# Designing a nanobody against a cupin type-2 domain protein

The target was a cupin type-2 domain-containing protein from a Gammaproteobacteria bacterium.

Target sequence: MMTTPESLGNFVAFMDSTDIGQLFVPSSKREMRQLVPDYSQDEDGVDRVKVLMATPNLIVFEAFRPSGETDRMHMHKDHHSVAYQKEGRVRMTIGSETFEVAPGDTYHHPMGVKHRHKSLEDSVRIEVKYYPEGNAIESWNRLAASSN

Starting nanobody, numbered sequentially along the chain: EVQLLESGGGLVQAGDSLRLSCAASGRTEFVNIMGWFRQAPGKEREFVAAINFNGKKTYYADSVKGRFTISRDNAKNTVYLQMNSLKPEDTAIYYCAASLRSRSSVAPRLEGYKYWGQGTQVTVSS

All structures and outcomes below were computed, and none was measured experimentally.

## Trial 1: F53L + L100S

The F53L + L100S variant's predicted affinity was higher than that of the starting design, which had no reliable binding pose. Binder L53 in CDR2 now lay against target R48, and binder S100 in CDR3 against target P66. Smaller side chains may have let these loops settle. Both edits were carried forward.

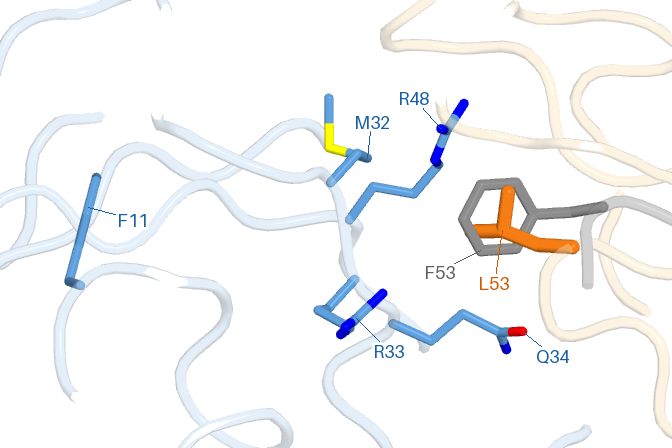
F53L near target Q34 and R48, with the old side chain gray, the new one orange and target residues blue. Each close-up shows one of several predicted models, with close polar atoms joined by dashes; the text follows the consensus of the predictions, so the two can differ.

## Trial 2: R27L + S102V

For R27L + S102V, predicted binding worsened sharply, and no dependable pose remained. Binder R27 in CDR1 had formed a salt bridge with target E87, and binder S102 a hydrogen bond to the backbone of target E43. Neither hydrophobic replacement could supply such polar interactions.

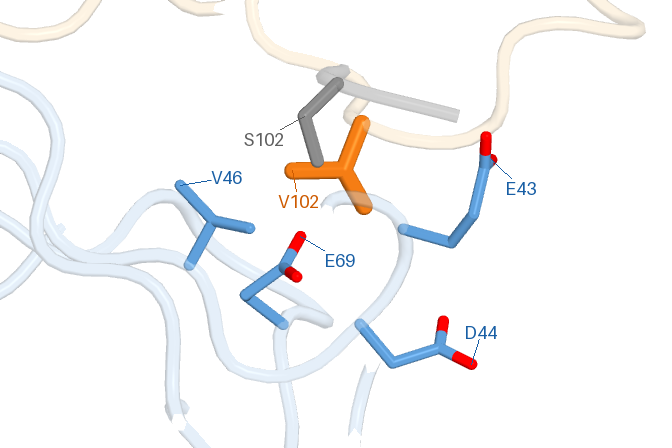
S102V laid onto the earlier pose, near target E43, D44 and E69.

## Trial 3: F30L + S104D

The modelled interface for F30L + S104D was far worse than that of the best design so far. Binder F30 had nestled among target F64, R65, P66, D122, S123 and V124, while binder S104 had hydrogen-bonded to target E43. Leucine lacks the flat ring, and aspartate may have repelled E43. Either could explain why the pose became uncertain.

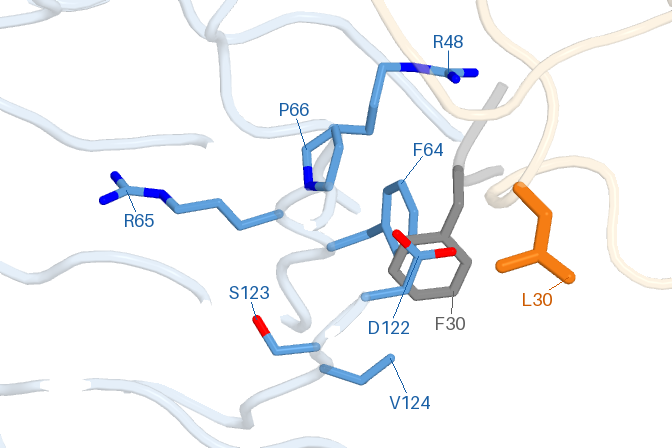
F30L among target F64, P66 and V124.

## Trial 4: R27N + T28Y

With R27N + T28Y, the complex was expected to be much less stable, and the binder could not be placed reliably. Neutral asparagine could not replace binder R27's salt bridge to target E87. Binder T28 had bonded to target R48 through its backbone, an arrangement that bulky tyrosine may have disturbed.

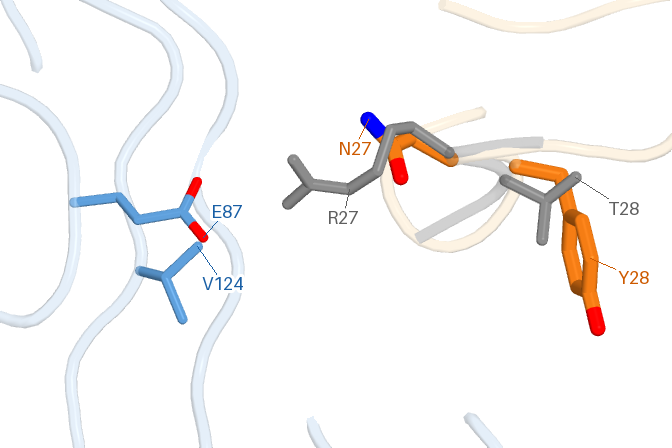
R27N + T28Y laid onto the earlier pose, near target E87 and V124.

## Trial 5: E29I + L53S + S100T

After E29I + L53S + S100T, predicted binding deteriorated greatly, leaving no trustworthy pose. Binder E29 had rested against target M32 and F64, with a backbone hydrogen bond to R48. Branching at binder positions 29 and 100 may have crowded the interface, while S53 offered target R48 less surface than leucine had.

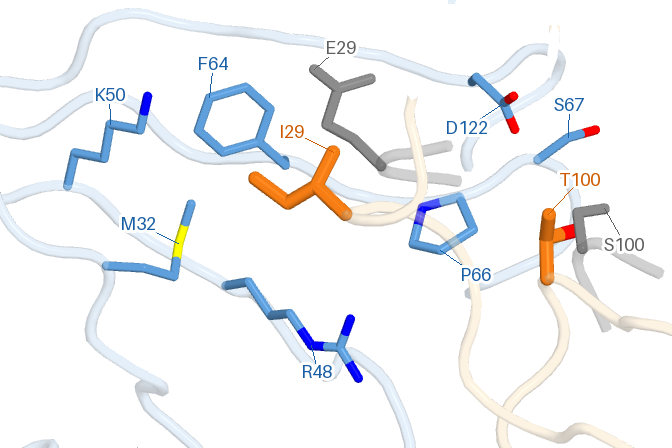
E29I and S100T near target M32, F64 and P66.

## Trial 6: F30N + S100A

After F30N + S100A, the binder was predicted to bind far more loosely, without a well-defined pose. Small, polar asparagine probably could not fill the space binder F30 had occupied beside target F64 and V124. Alanine also removed the binder's hydroxyl next to target P66.

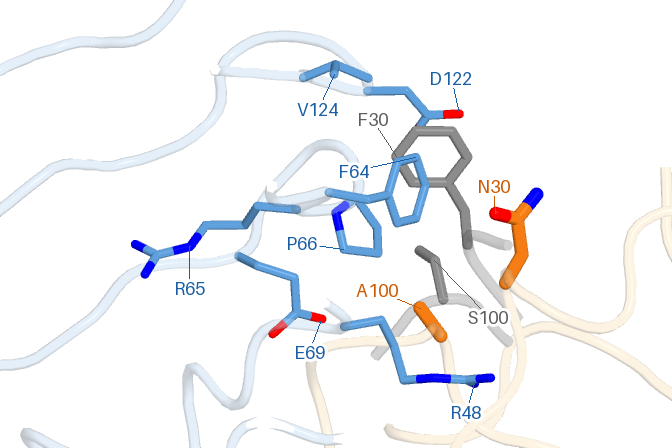
F30N + S100A near target F64, P66 and V124.

## Trial 7: F30Y + S102W

The F30Y + S102W variant's computed affinity was lower than that of the best design so far, and the pose shifted. Binder Y30 still touched target F64 and V124, reached M32 and hydrogen-bonded to E62, but left R65, P66, D122 and S123. Binder W102 traded serine's bond to target E43 for packing against Q34, D44 and G45.

New hydrogen bonds joined binder N32 to target R48 and binder S100 to target D122, but binder T28 lost its bond to R48. The larger side chains apparently forced a less favorable fit.

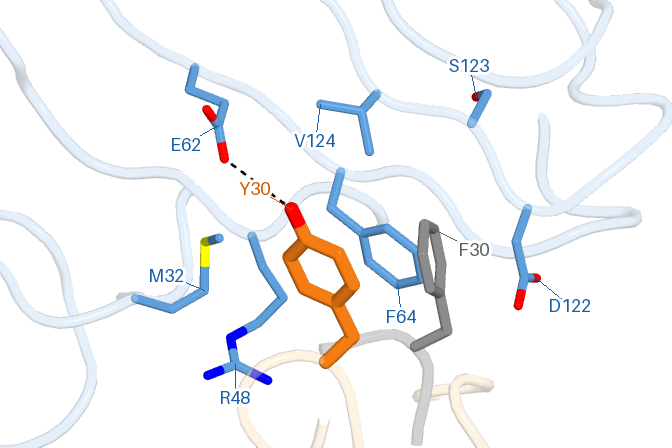
F30Y near target M32, E62, F64 and V124.

## Trial 8: T28N + S100M

For T28N + S100M, modelled binding worsened greatly, and the pose was no longer credible. Asparagine may have altered the binder backbone that bonded to target R48. Methionine, like the starting leucine, may have been too large to take binder S100's place beside target P66.

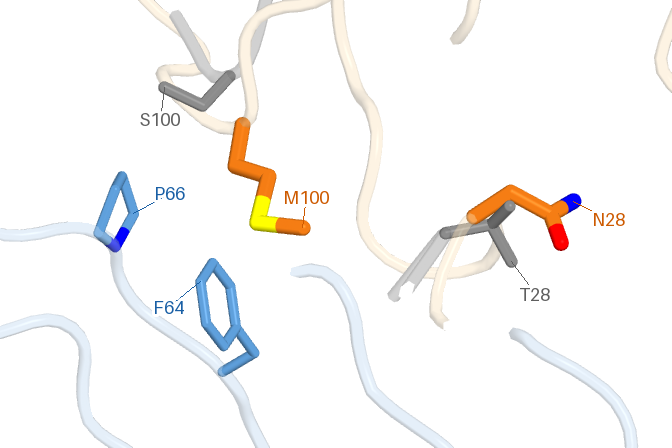
T28N + S100M near target F64 and P66.

## Trial 9: F30I + N52T

The predicted interface for F30I + N52T was far poorer, with no settled pose. Binder N52 in CDR2 had made no consistent target contact, so suspicion fell mainly on position 30. Branched isoleucine is hydrophobic, but probably could not reproduce phenylalanine's broad contact around target F64 and P66.

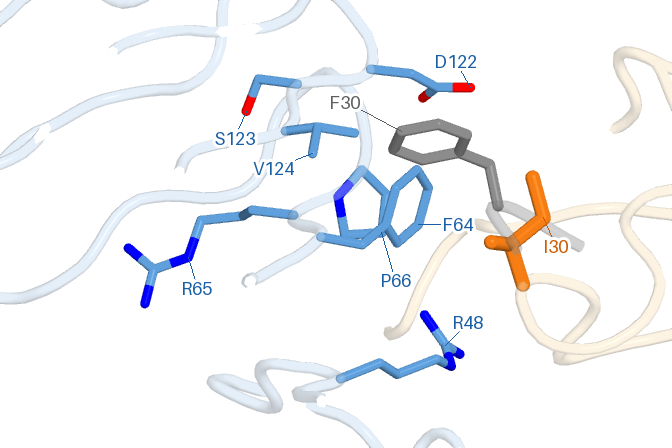
F30I among target F64, P66 and V124.

## Trial 10: T28S + E29S + L53F

With T28S + E29S + L53F, the complex was expected to be less stable. Binder S28 lost threonine's backbone bond to target R48. Binder S29 kept its own bond to R48 and its contact with target F64, but no longer reached M32. Binder F53 spread beyond target R48 to R33 and Q34, which apparently did not offset the CDR1 losses.

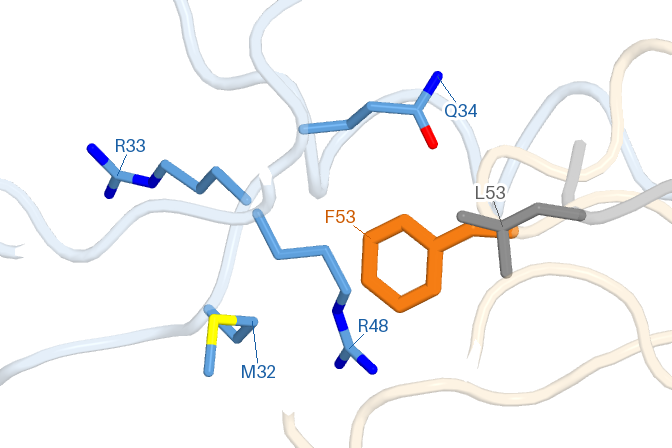
L53F beside target R33, Q34 and R48.

## Trial 11: L53Y + K56R

After L53Y + K56R, predicted binding improved. Binder Y53 kept leucine's contact with target R48 and added Q34, and binder N32 gained a hydrogen bond to R48. Tyrosine's ring and hydroxyl plausibly suited these long, polar side chains. Binder R56 only grazed target S7, where lysine had made no lasting contact. Both edits joined the best design so far.

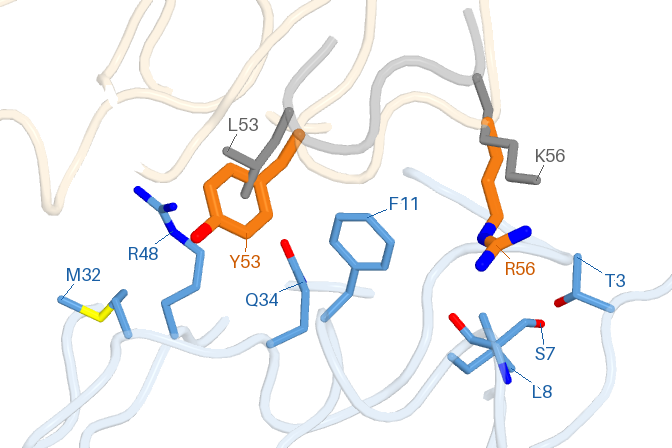
L53Y + K56R near target S7, Q34 and R48.

## Trial 12: F30K + Y59K

After F30K + Y59K, the binder was expected to bind much more weakly, and its placement became unreliable. Binder Y59 in CDR2 had not steadily touched the target. The likelier cause was replacing binder F30 with a flexible, charged chain in the partly hydrophobic site around target F64 and P66.

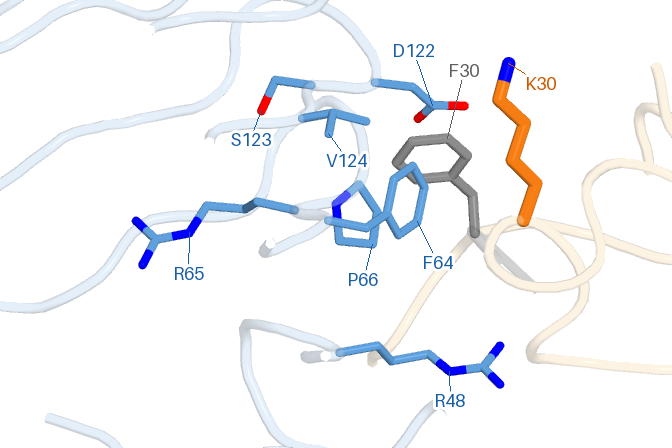
F30K among target F64, R65 and P66.

## Trial 13: E29S + Y53W

The E29S + Y53W variant's predicted affinity was lower than that of the best design so far. Binder S29 touched target F64 and bonded to R48 through its backbone but, as in trial 10, lacked glutamate's contact with M32. Binder W53 covered target M32 and R33 as well as Q34 and R48. The contacts alone did not explain the decline.

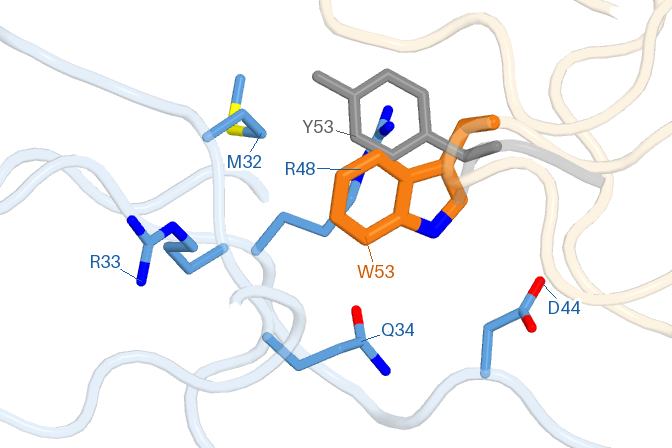
Y53W near target M32, Q34 and R48, with the old binder laid onto the new pose.

## Trial 14: Y53F + S102P + K114H

For Y53F + S102P + K114H, computed binding worsened markedly, and the pose moved. Proline, which has no backbone NH, lost binder S102's backbone bond to target E69 and merely brushed S67. Binder F53 added target F11 and V46 to its contacts, while binder H114 lost lysine's faint contact with target D122.

Binder E29 gained a salt bridge to target K50, but binder S100 left target P66. Distortion of CDR3 by proline was one plausible cause.

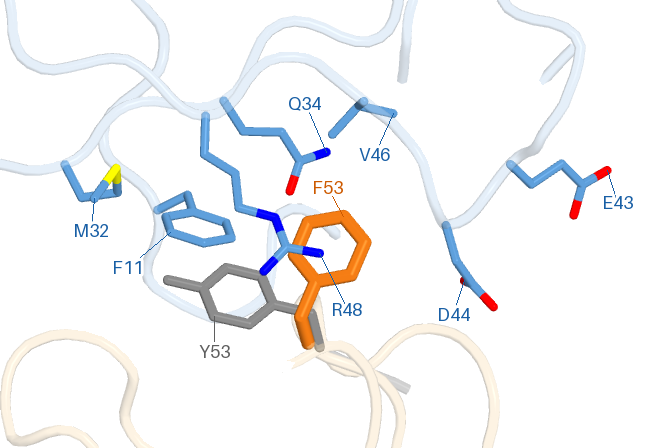
Y53F near target F11, Q34, V46 and R48.

## Trial 15: F30E + Y53W

The modelled interface for F30E + Y53W was far worse, with no convincing pose. W53 had still allowed a pose against target Q34 and R48 in trial 13, which pointed toward binder E30. Its negative charge probably sat poorly beside hydrophobic F64 and acidic D122 of the target.

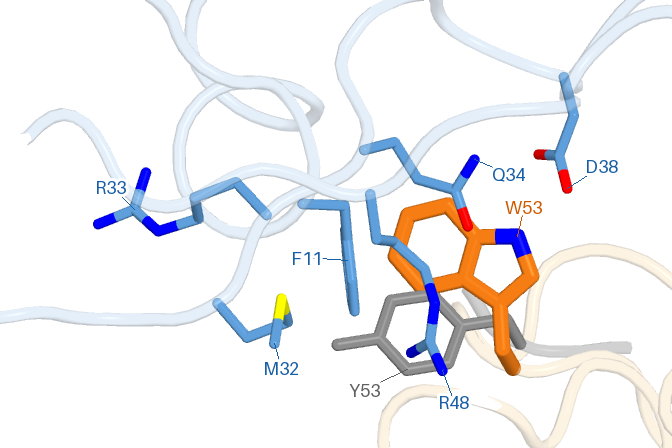
Y53W laid onto the earlier pose, near target Q34 and R48.

## Trial 16: F30Y + R56L + S102D

With F30Y + R56L + S102D, the complex was predicted to be far less stable, and no clear pose emerged. Binder R56 had only skimmed target S7, so the other edits seemed likelier causes. Binder Y30 added a hydroxyl to the site beside target F64, and binder D102 put a negative charge where serine had bonded to acidic target E69.

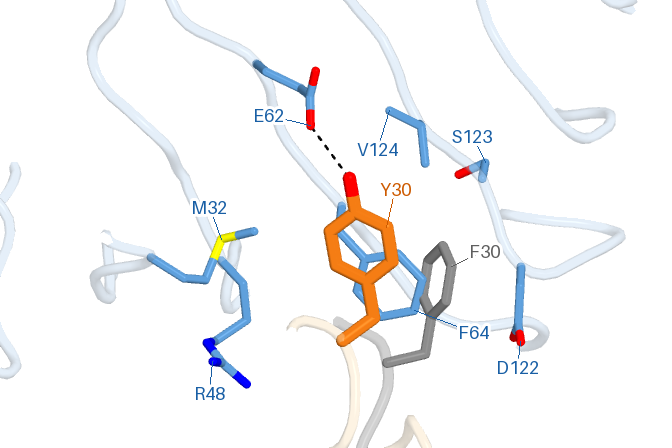
F30Y near target E62, F64 and V124.

## Trial 17: N54S + V106L + E111S

After N54S + V106L + E111S, predicted binding improved. Binder N54 in CDR2 had hardly reached target F11, whereas S54 sat against it and hydrogen-bonded to target D44 through both backbone and side chain. Binder N52 gained a bond to the backbone of target D42, and binder Y53 a backbone bond to D44.

The smaller serine may have let CDR2 approach this acidic loop. Binder positions 106 and 111 in CDR3 made no steady contact before or after, although removing E111's charge could have helped indirectly. All three edits were kept.

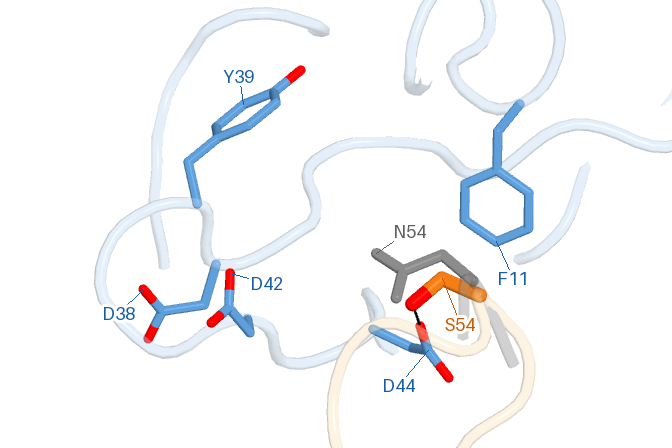
N54S near target F11, D42 and D44.

## The final design

The best design overall came from trial 17 and carried F53Y + N54S + K56R + L100S + V106L + E111S relative to the start. Its predicted binding was far better than the starting design's, although its modelled interface was only moderately certain.

Final sequence: EVQLLESGGGLVQAGDSLRLSCAASGRTEFVNIMGWFRQAPGKEREFVAAINYSGRKTYYADSVKGRFTISRDNAKNTVYLQMNSLKPEDTAIYYCAASSRSRSSLAPRLSGYKYWGQGTQVTVSS

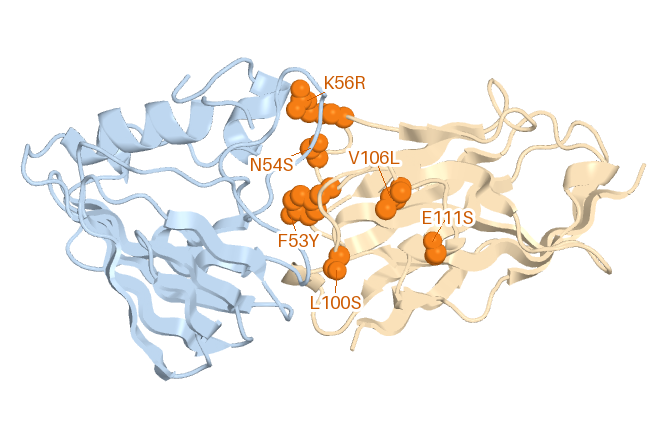
The final complex, with the target pale blue, the binder pale orange and side chains that differ from the start as orange spheres.

## What this target wants from a binder

Because edits always came in groups, preferences at individual positions remained inferences.

In CDR1, the predictions favored phenylalanine at binder position 30, against target F64, P66, V124 and their neighbors. Every variant that replaced it fared worse, whether with an aliphatic, polar or charged residue or with tyrosine. They also favored retaining binder R27 opposite target E87, binder T28, and the long side chain of binder E29 against target M32 and F64.

Target R48, on a strand, was a hub for hydrogen bonds from binder E29, V31, N32 and Y53. Tyrosine was the favored residue at position 53, where variants with phenylalanine or tryptophan touched more target residues yet fared worse.

Along the target's acidic loops, the predictions favored small hydrogen-bonding residues and positive charges. Binder S54, S102 and S104 bonded to target D44, E69 and E43 respectively, while binder R56 and R103 formed salt bridges with target D42 and D38. Serine was also favored at binder position 100, beside target P66. The changes to avoid were losing F30, enlarging S100, and placing acidic, bulky or hydrophobic residues or proline where CDR3 met the acidic loops.